# A nanobody against a GGDEF domain-containing protein

The target was a GGDEF domain-containing protein: MSEYRPISQLPWQVTEDEFLEEARGVGPGGACCAFVIDVSIPQSARSGYAALVIAYARADEPVCIQPDGSAILLVRDGGADAGRVVARRILDQMRRLALDQTLHAAVVPIAADPATAMSDARAAAEAAAPGTIPGSGPSPG

The starting nanobody, numbered sequentially rather than by an antibody scheme: QVQLVESGGGLVQVGGSLRLSCVVSGSISDVNDIGWYRQAPGKRREMVADIFFFGFTDYAGSVKGRFTISRDNAKKTSYLQMNNVKPEDTGVYYCRLSTRGAYWGQGTQVTVSS

All structures and effects on binding described here were predicted computationally, not measured.

## 1. Phe56→Val

The swap Phe56→Val, in the binder's CDR2, lowered predicted affinity. The phenyl ring had rested against target Tyr56, whereas the valine variant could not be placed reliably. A short, branched side chain probably could not replace the contact between the rings.

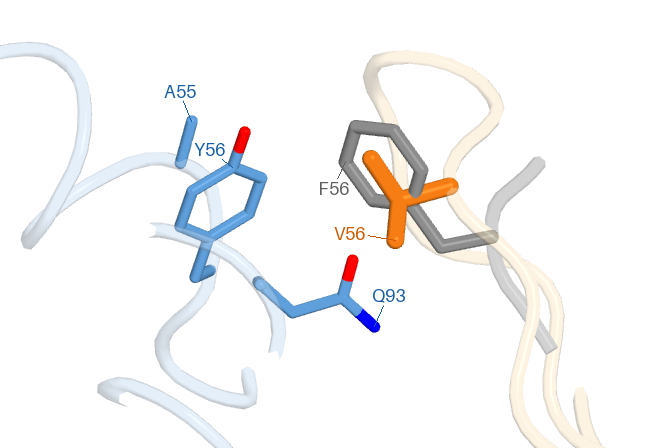
Phe56→Val, with the old side chain in gray, the new one in orange, and target Ala55, Tyr56 and Gln93 in blue. Each close-up shows one of several predicted models, with close polar atoms joined by dashes; the text counts only contacts that most of the models share.

## 2. Thr99→Ala

In CDR3, Thr99→Ala left predicted affinity essentially unchanged. Both residues formed a main-chain hydrogen bond with the backbone of target Asp60, which suggests that the threonine's hydroxyl and methyl groups added little. The swap was not kept.

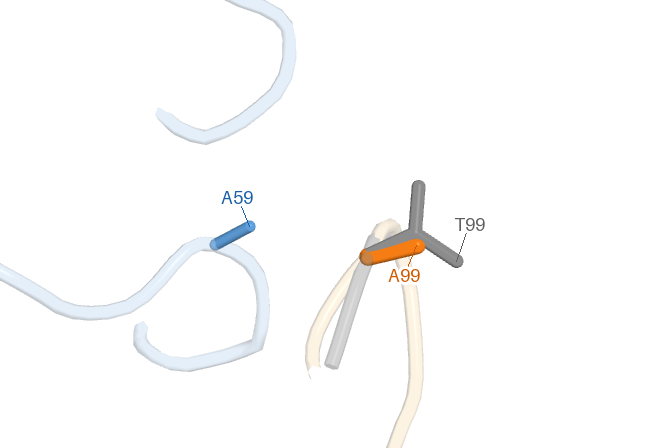
Thr99→Ala beside target Ala59.

## 3. Phe56→Arg

Predicted affinity was lower with Phe56→Arg. No dependable binding geometry emerged in place of the ring's contact with target Tyr56. Arginine has the reach that valine lacks, so the two results together pointed to a preference for an aromatic ring over length alone.

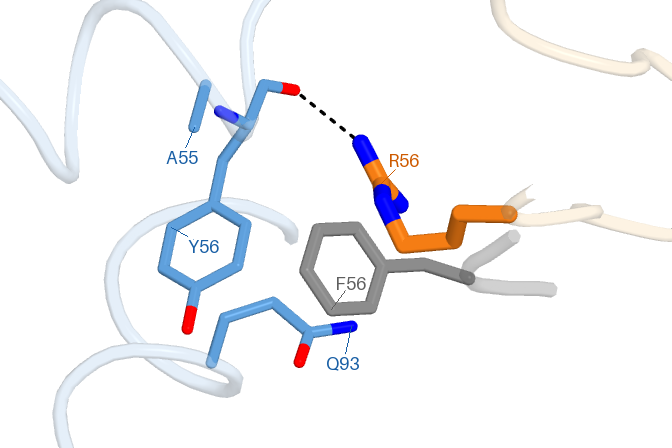
Phe56→Arg with target Ala55, Tyr56 and Gln93.

## 4. Ser98→Arg

The CDR3 swap Ser98→Arg reduced predicted affinity. Serine had nestled against target Asp60, hydrogen-bonding to both its backbone and its side chain. Arginine could in principle pair with that carboxylate, but its placement was uncertain, and it may have been too large for so close an approach.

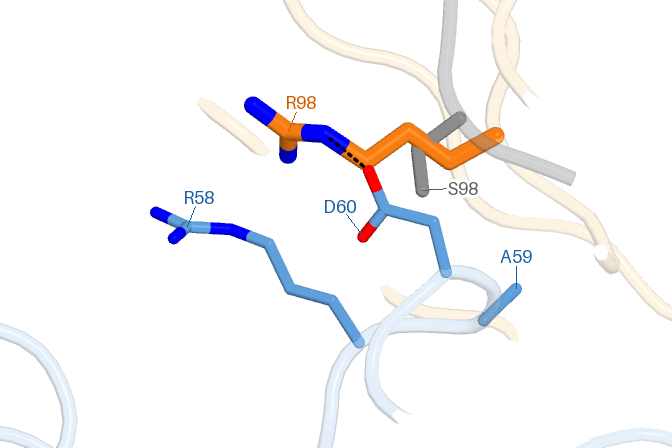
Ser98→Arg near target Arg58, Ala59 and Asp60.

## 5. Asp33→Gln

With Asp33→Gln in CDR1, predicted affinity fell. Aspartate had made a hydrogen bond to the backbone of target Ala59, while the glutamine variant had no well-defined fit. Such bonds depend on distance and angle, so the extra length, or the lost charge, plausibly spoiled the match.

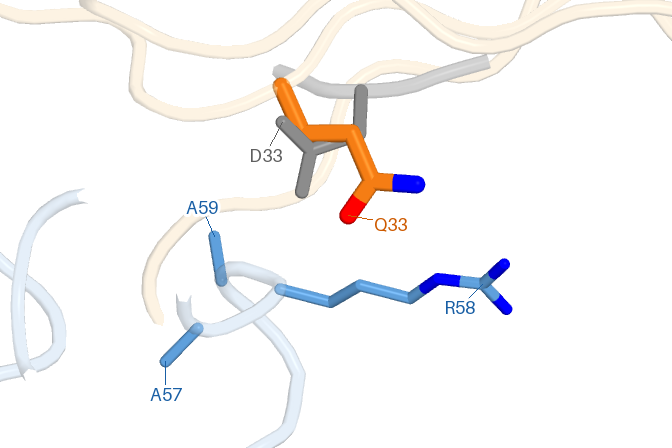
Asp33→Gln alongside target Ala57, Arg58 and Ala59.

## 6. Ser98→Tyr

The Ser98→Tyr variant had lower predicted affinity than the starting design. Tyrosine retained a hydroxyl but carried it far from where serine had bonded to target Asp60, and no trustworthy arrangement was found. As with arginine, bulk was a likely problem.

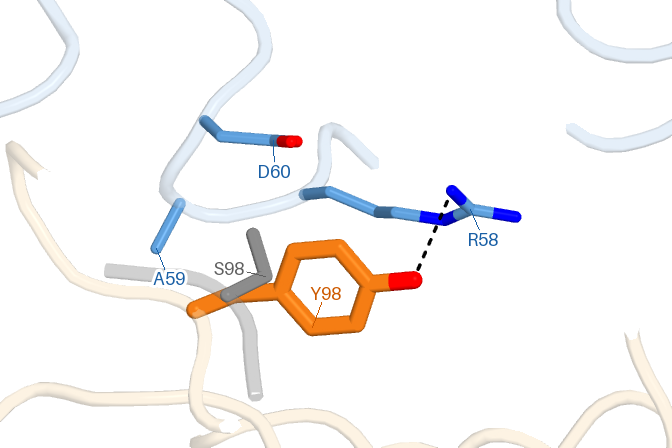
Ser98→Tyr with target Arg58, Ala59 and Asp60.

## 7. Val31→Ile + Phe53→Trp + Thr57→Arg + Thr99→Val

Spanning all three CDRs, Val31→Ile + Phe53→Trp + Thr57→Arg + Thr99→Val gave lower predicted affinity. Beforehand, binder Val31 had lain against target Pro11 and Trp12, and binder Thr99 had bonded to the backbone of target Asp60. In CDR2, Thr57 had only grazed target Gln93, and Phe53 had no consistent partner. The new contacts could not be assigned, nor could the loss be traced to any one swap. The starting design remained the running best.

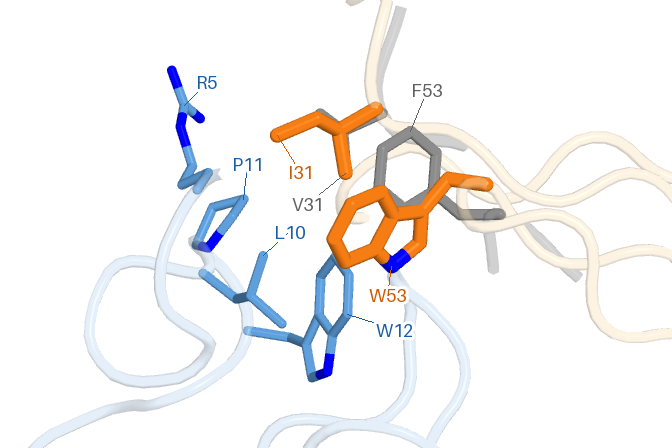
Val31→Ile + Phe53→Trp near target Arg5, Leu10, Pro11 and Trp12.

## 8. Val31→Tyr

The CDR1 swap Val31→Tyr made predicted affinity far higher, and this variant became the running best. Tyrosine kept valine's contacts with target Pro11 and Trp12 and extended to Leu10. These loop residues offer a largely nonpolar surface, which a broad ring probably covered more fully than valine could.

Contacts also appeared in CDR2, where Phe52 met target Ala57 and Phe56 met target Ala55 and Gln93. Part of the gain may therefore have come from a closer seating of the whole nanobody.

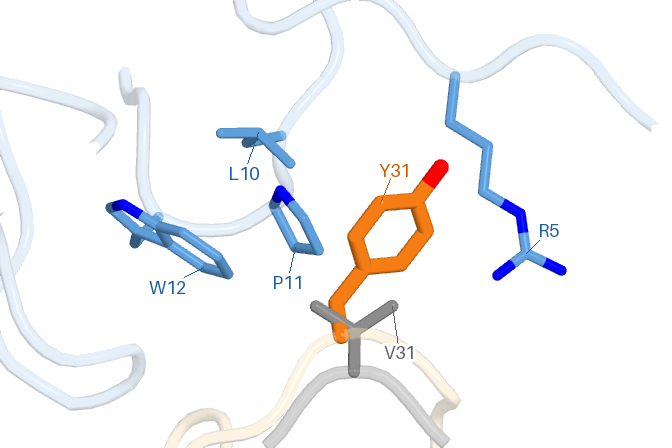
Val31→Tyr beside target Arg5, Leu10, Pro11 and Trp12.

## 9. Phe52→Trp

Predicted affinity was far lower after Phe52→Trp in CDR2. Phenylalanine had sat among target Tyr56, Ala57, Arg58 and Arg89, but with tryptophan the binding mode became uncertain. A site bordered by these residues may have had no room for the larger indole.

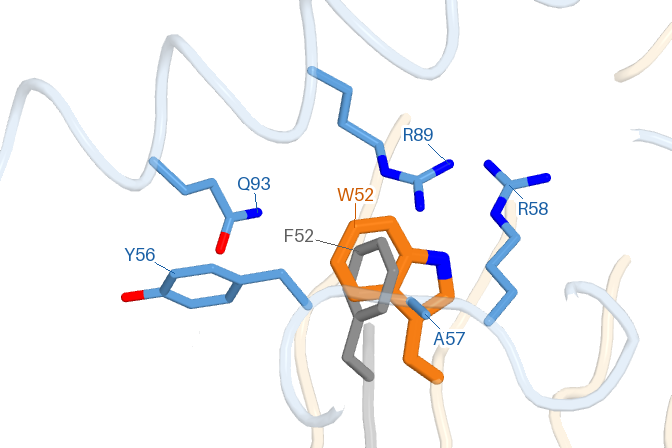
Phe52→Trp among target Tyr56, Ala57, Arg58, Arg89 and Gln93.

## 10. Arg100→Ser

Arg100→Ser, in CDR3, raised predicted affinity and was carried forward alongside Tyr31. Arginine had formed a salt bridge with target Glu22 and a hydrogen bond to the backbone of target Pro11, but it had also brought positive charge close to target Arg76. Serine merely brushed target Ala59, Asp60 and Arg76.

Elsewhere, binder Ser98 gained a hydrogen bond to the backbone of target Ala59, while binder Phe56 lost touch with target Gln93. Relief of repulsion and a better-settled CDR3 apparently outweighed the interactions given up, a reminder that a residue can form a salt bridge and still be a net cost.

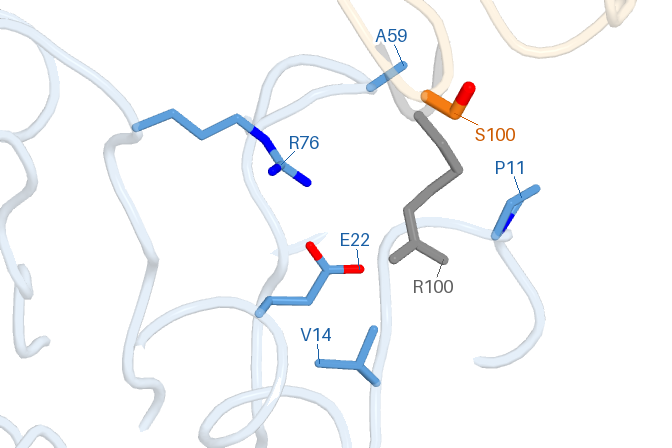
Arg100→Ser with target Pro11, Val14, Glu22, Ala59 and Arg76.

## 11. Tyr31→Ser + Thr57→Glu + Ser100→Arg + Gly101→Arg

Together, Tyr31→Ser + Thr57→Glu + Ser100→Arg + Gly101→Arg lowered predicted affinity sharply. Binder Ser31 still met target Pro11 and Trp12 and gained a hydrogen bond to target Arg5, but it no longer reached target Leu10, which binder Phe53 now contacted. The backbone of binder Thr57 had bonded to target Gln93 and Arg96, whereas glutamate only skimmed Gln93.

In CDR3, Arg100 recovered its earlier bonds along with its closeness to target Arg76, and Arg101, like glycine, scarcely met target Asp60. Undoing both earlier gains was a plausible cause, although the individual effects were not separated.

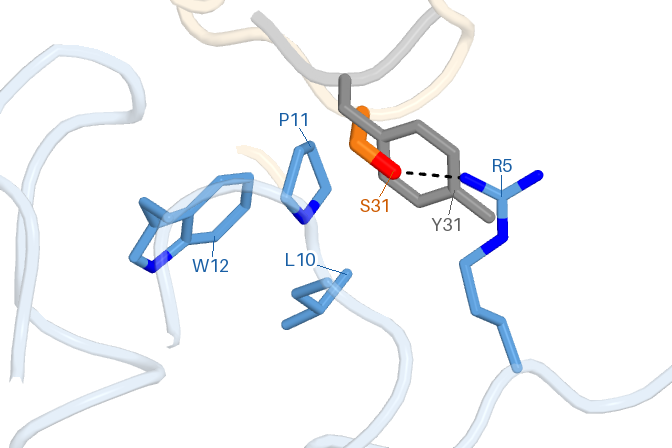
Tyr31→Ser near target Arg5, Leu10, Pro11 and Trp12.

## 12. Asp58→Trp

The CDR2 swap Asp58→Trp left predicted affinity far lower than that of the running best. Aspartate had lain against target Arg89, and the tryptophan variant lacked a reliable orientation. In this background, a bulky ring may have been hard to accommodate in place of a small acid.

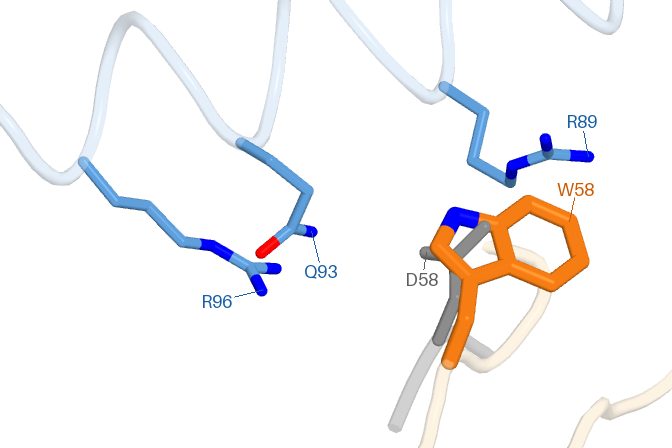
Asp58→Trp beside target Arg89, Gln93 and Arg96.

## 13. Phe53→Trp + Asp58→Trp + Gly101→Arg + Ala102→Val

Predicted affinity was higher with Phe53→Trp + Asp58→Trp + Gly101→Arg + Ala102→Val, and all four swaps entered the running best. In CDR2, Trp53 reached target Leu10 as well as Trp12, and Trp58 spread from target Arg89 to its helical neighbors Arg88 and Asp92. Indole rings suit both nonpolar patches and the flat faces of arginine side chains. In CDR3, Val102 pressed against target Asp60, which alanine had hardly reached, while Arg101 remained peripheral.

The surrounding contacts shifted too. Binder Phe54 exchanged target Leu10 and Ala55 for Tyr56, binder Phe56 added target Arg89 and Gln93, and binder Asp33 lost its packing against target Arg58. No single swap could be credited. Since Asp58→Trp alone had been strongly unfavorable, its effect probably depended on the accompanying changes.

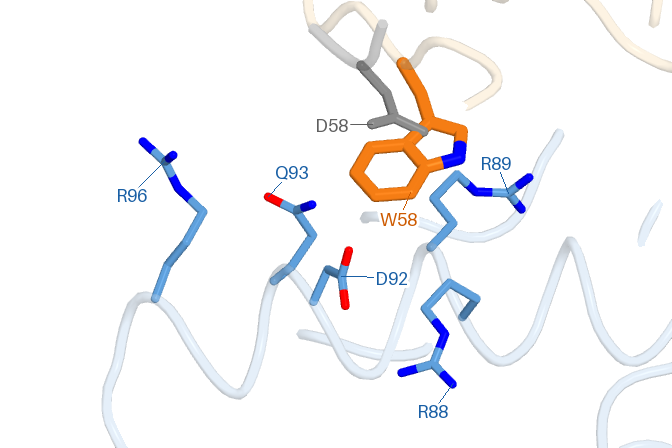
Asp58→Trp with target Arg88, Arg89, Asp92, Gln93 and Arg96.

## 14. Ser98→Ala

Removing a CDR3 hydroxyl through Ser98→Ala lowered predicted affinity. Alanine stayed against target Asp60 but lost the hydrogen bonds to that side chain and to the target backbone at Ala59 and Asp60. Taken with the arginine and tyrosine variants, this suggested that the position needed both small size and a hydrogen-bonding group.

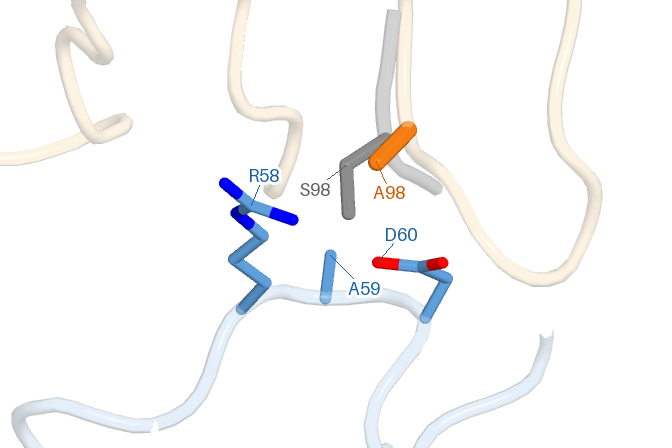
Ser98→Ala beside target Arg58, Ala59 and Asp60.

## 15. Ser100→Glu

Ser100→Glu resulted in much lower predicted affinity. Serine had made only glancing contact with target Ala59 and Arg76, and the glutamate variant could not be positioned with confidence, so the contacts did not explain the loss. One possibility was repulsion from target Glu22, arginine's former partner. With both charges nearby, a small neutral residue may have been the best compromise.

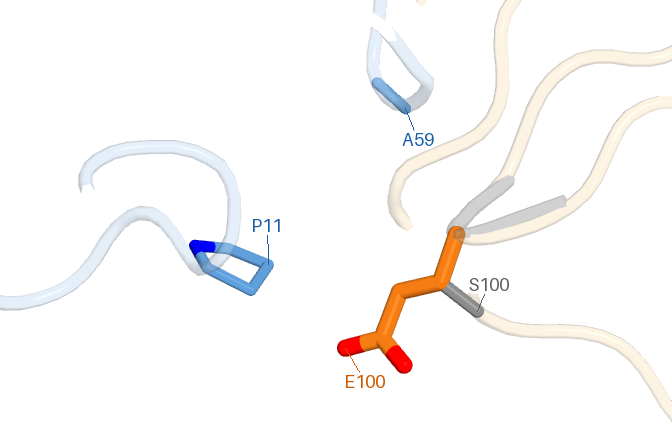
Ser100→Glu laid onto the earlier design's pose, with target Pro11 and Ala59.

## 16. Asp33→Glu + Phe54→Met + Phe56→Ser + Ser100→Trp

Predicted affinity dropped steeply with Asp33→Glu + Phe54→Met + Phe56→Ser + Ser100→Trp. These swaps lengthened the acid that had bonded to the backbone of target Ala59, removed CDR2 rings that had met target Tyr56, and placed a large side chain in CDR3. Any of them could have contributed, and the modelled complex was too uncertain to distinguish among them.

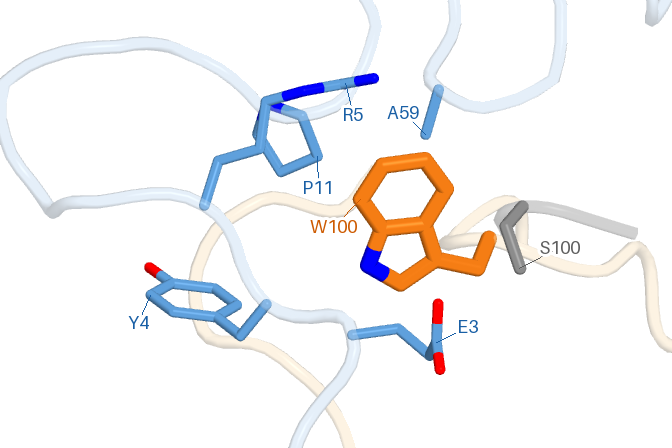
Ser100→Trp near target Glu3, Tyr4, Arg5, Pro11 and Ala59.

## 17. Thr99→His

The Thr99→His variant had far lower predicted affinity. The main-chain hydrogen bond to target Asp60 disappeared, leaving histidine in faint contact with target Ala59 and Asp60. Because alanine had preserved that bond in the starting design, the likely cause was displacement of the CDR3 backbone by the larger ring.

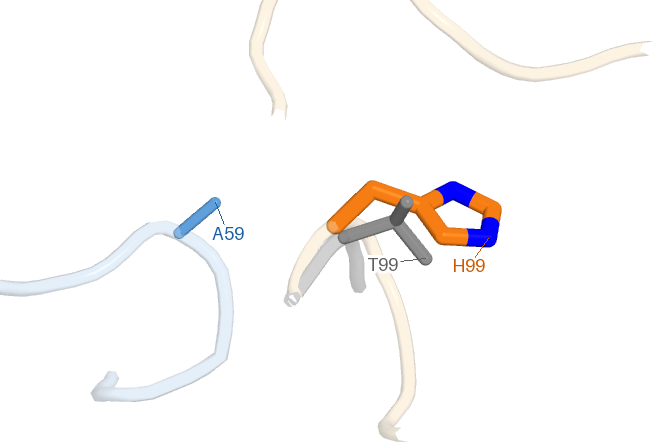
Thr99→His beside target Ala59.

## 18. Tyr31→His + Trp53→Pro + Thr99→Ala + Ser100→Arg

With Tyr31→His + Trp53→Pro + Thr99→Ala + Ser100→Arg, predicted affinity was much lower, and no clear binding mode remained. Binder Tyr31 and Trp53 had together covered target Leu10, Pro11 and Trp12, so shrinking both may have exposed that patch, while the restored arginine risked repulsion from target Arg76. Thr99→Ala had earlier been neutral alone, but no swap was isolated here.

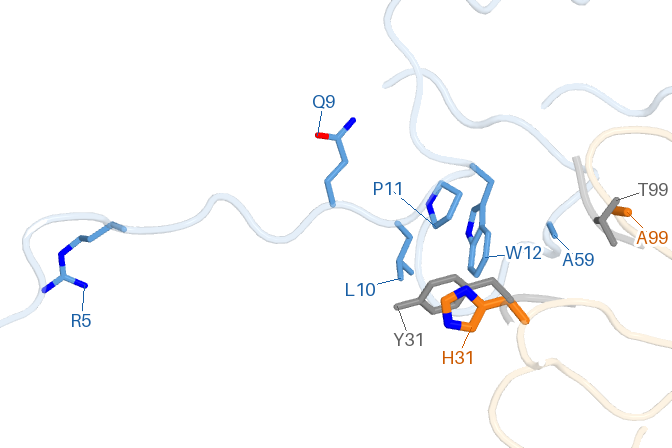
Tyr31→His + Thr99→Ala with target Arg5, Gln9, Leu10, Pro11, Trp12 and Ala59.

## The resulting design

The overall best was variant 13, whose predicted affinity was far higher than that of the start and whose interface was modelled with confidence. It carried Val31→Tyr + Phe53→Trp + Asp58→Trp + Arg100→Ser + Gly101→Arg + Ala102→Val.

Its sequence was: QVQLVESGGGLVQVGGSLRLSCVVSGSISDYNDIGWYRQAPGKRREMVADIFWFGFTWYAGSVKGRFTISRDNAKKTSYLQMNNVKPEDTGVYYCRLSTSRVYWGQGTQVTVSS

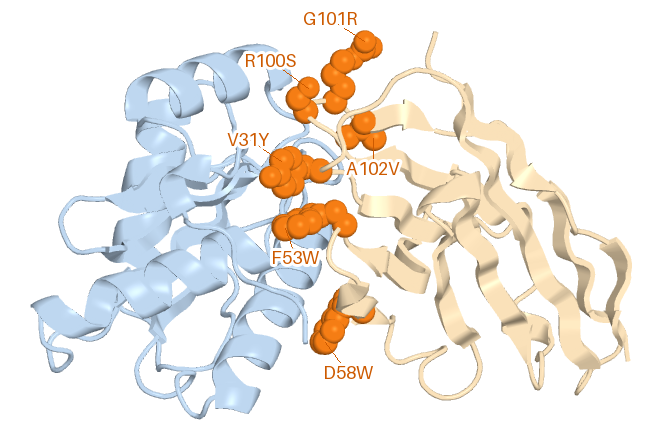
The final complex, with the target in pale blue, the binder in pale orange, and side chains that differ from the start as orange spheres.

## What this target wants from a binder

The predictions favored aromatic cover for the target's Leu10–Trp12 loop, supplied by binder Tyr31, the largest gain from a single swap, together with Trp53. Around target Tyr56 they favored the binder's cluster of Phe52, Phe54 and Phe56. Binder Trp58 extended the interface onto the helix bearing target Arg88, Arg89 and Asp92, but was accepted only in combination with other swaps.

Along the target's Arg58–Asp60 loop, the favored design made precise polar contacts. Binder Tyr37 and Asp50 engaged target Arg58, and binder Arg96 paired with target Asp60, although none of these was varied. The predictions preferred a short acid at binder position 33, a small hydroxyl-bearing side chain at 98, a residue compact enough to keep the backbone bond at 99, and a small neutral one at 100.

On this evidence, the binder changes to avoid are shrinking position 31, enlarging the ring at 52, removing the ring at 56, adding bulk at 98 or 99, and placing either charge at 100.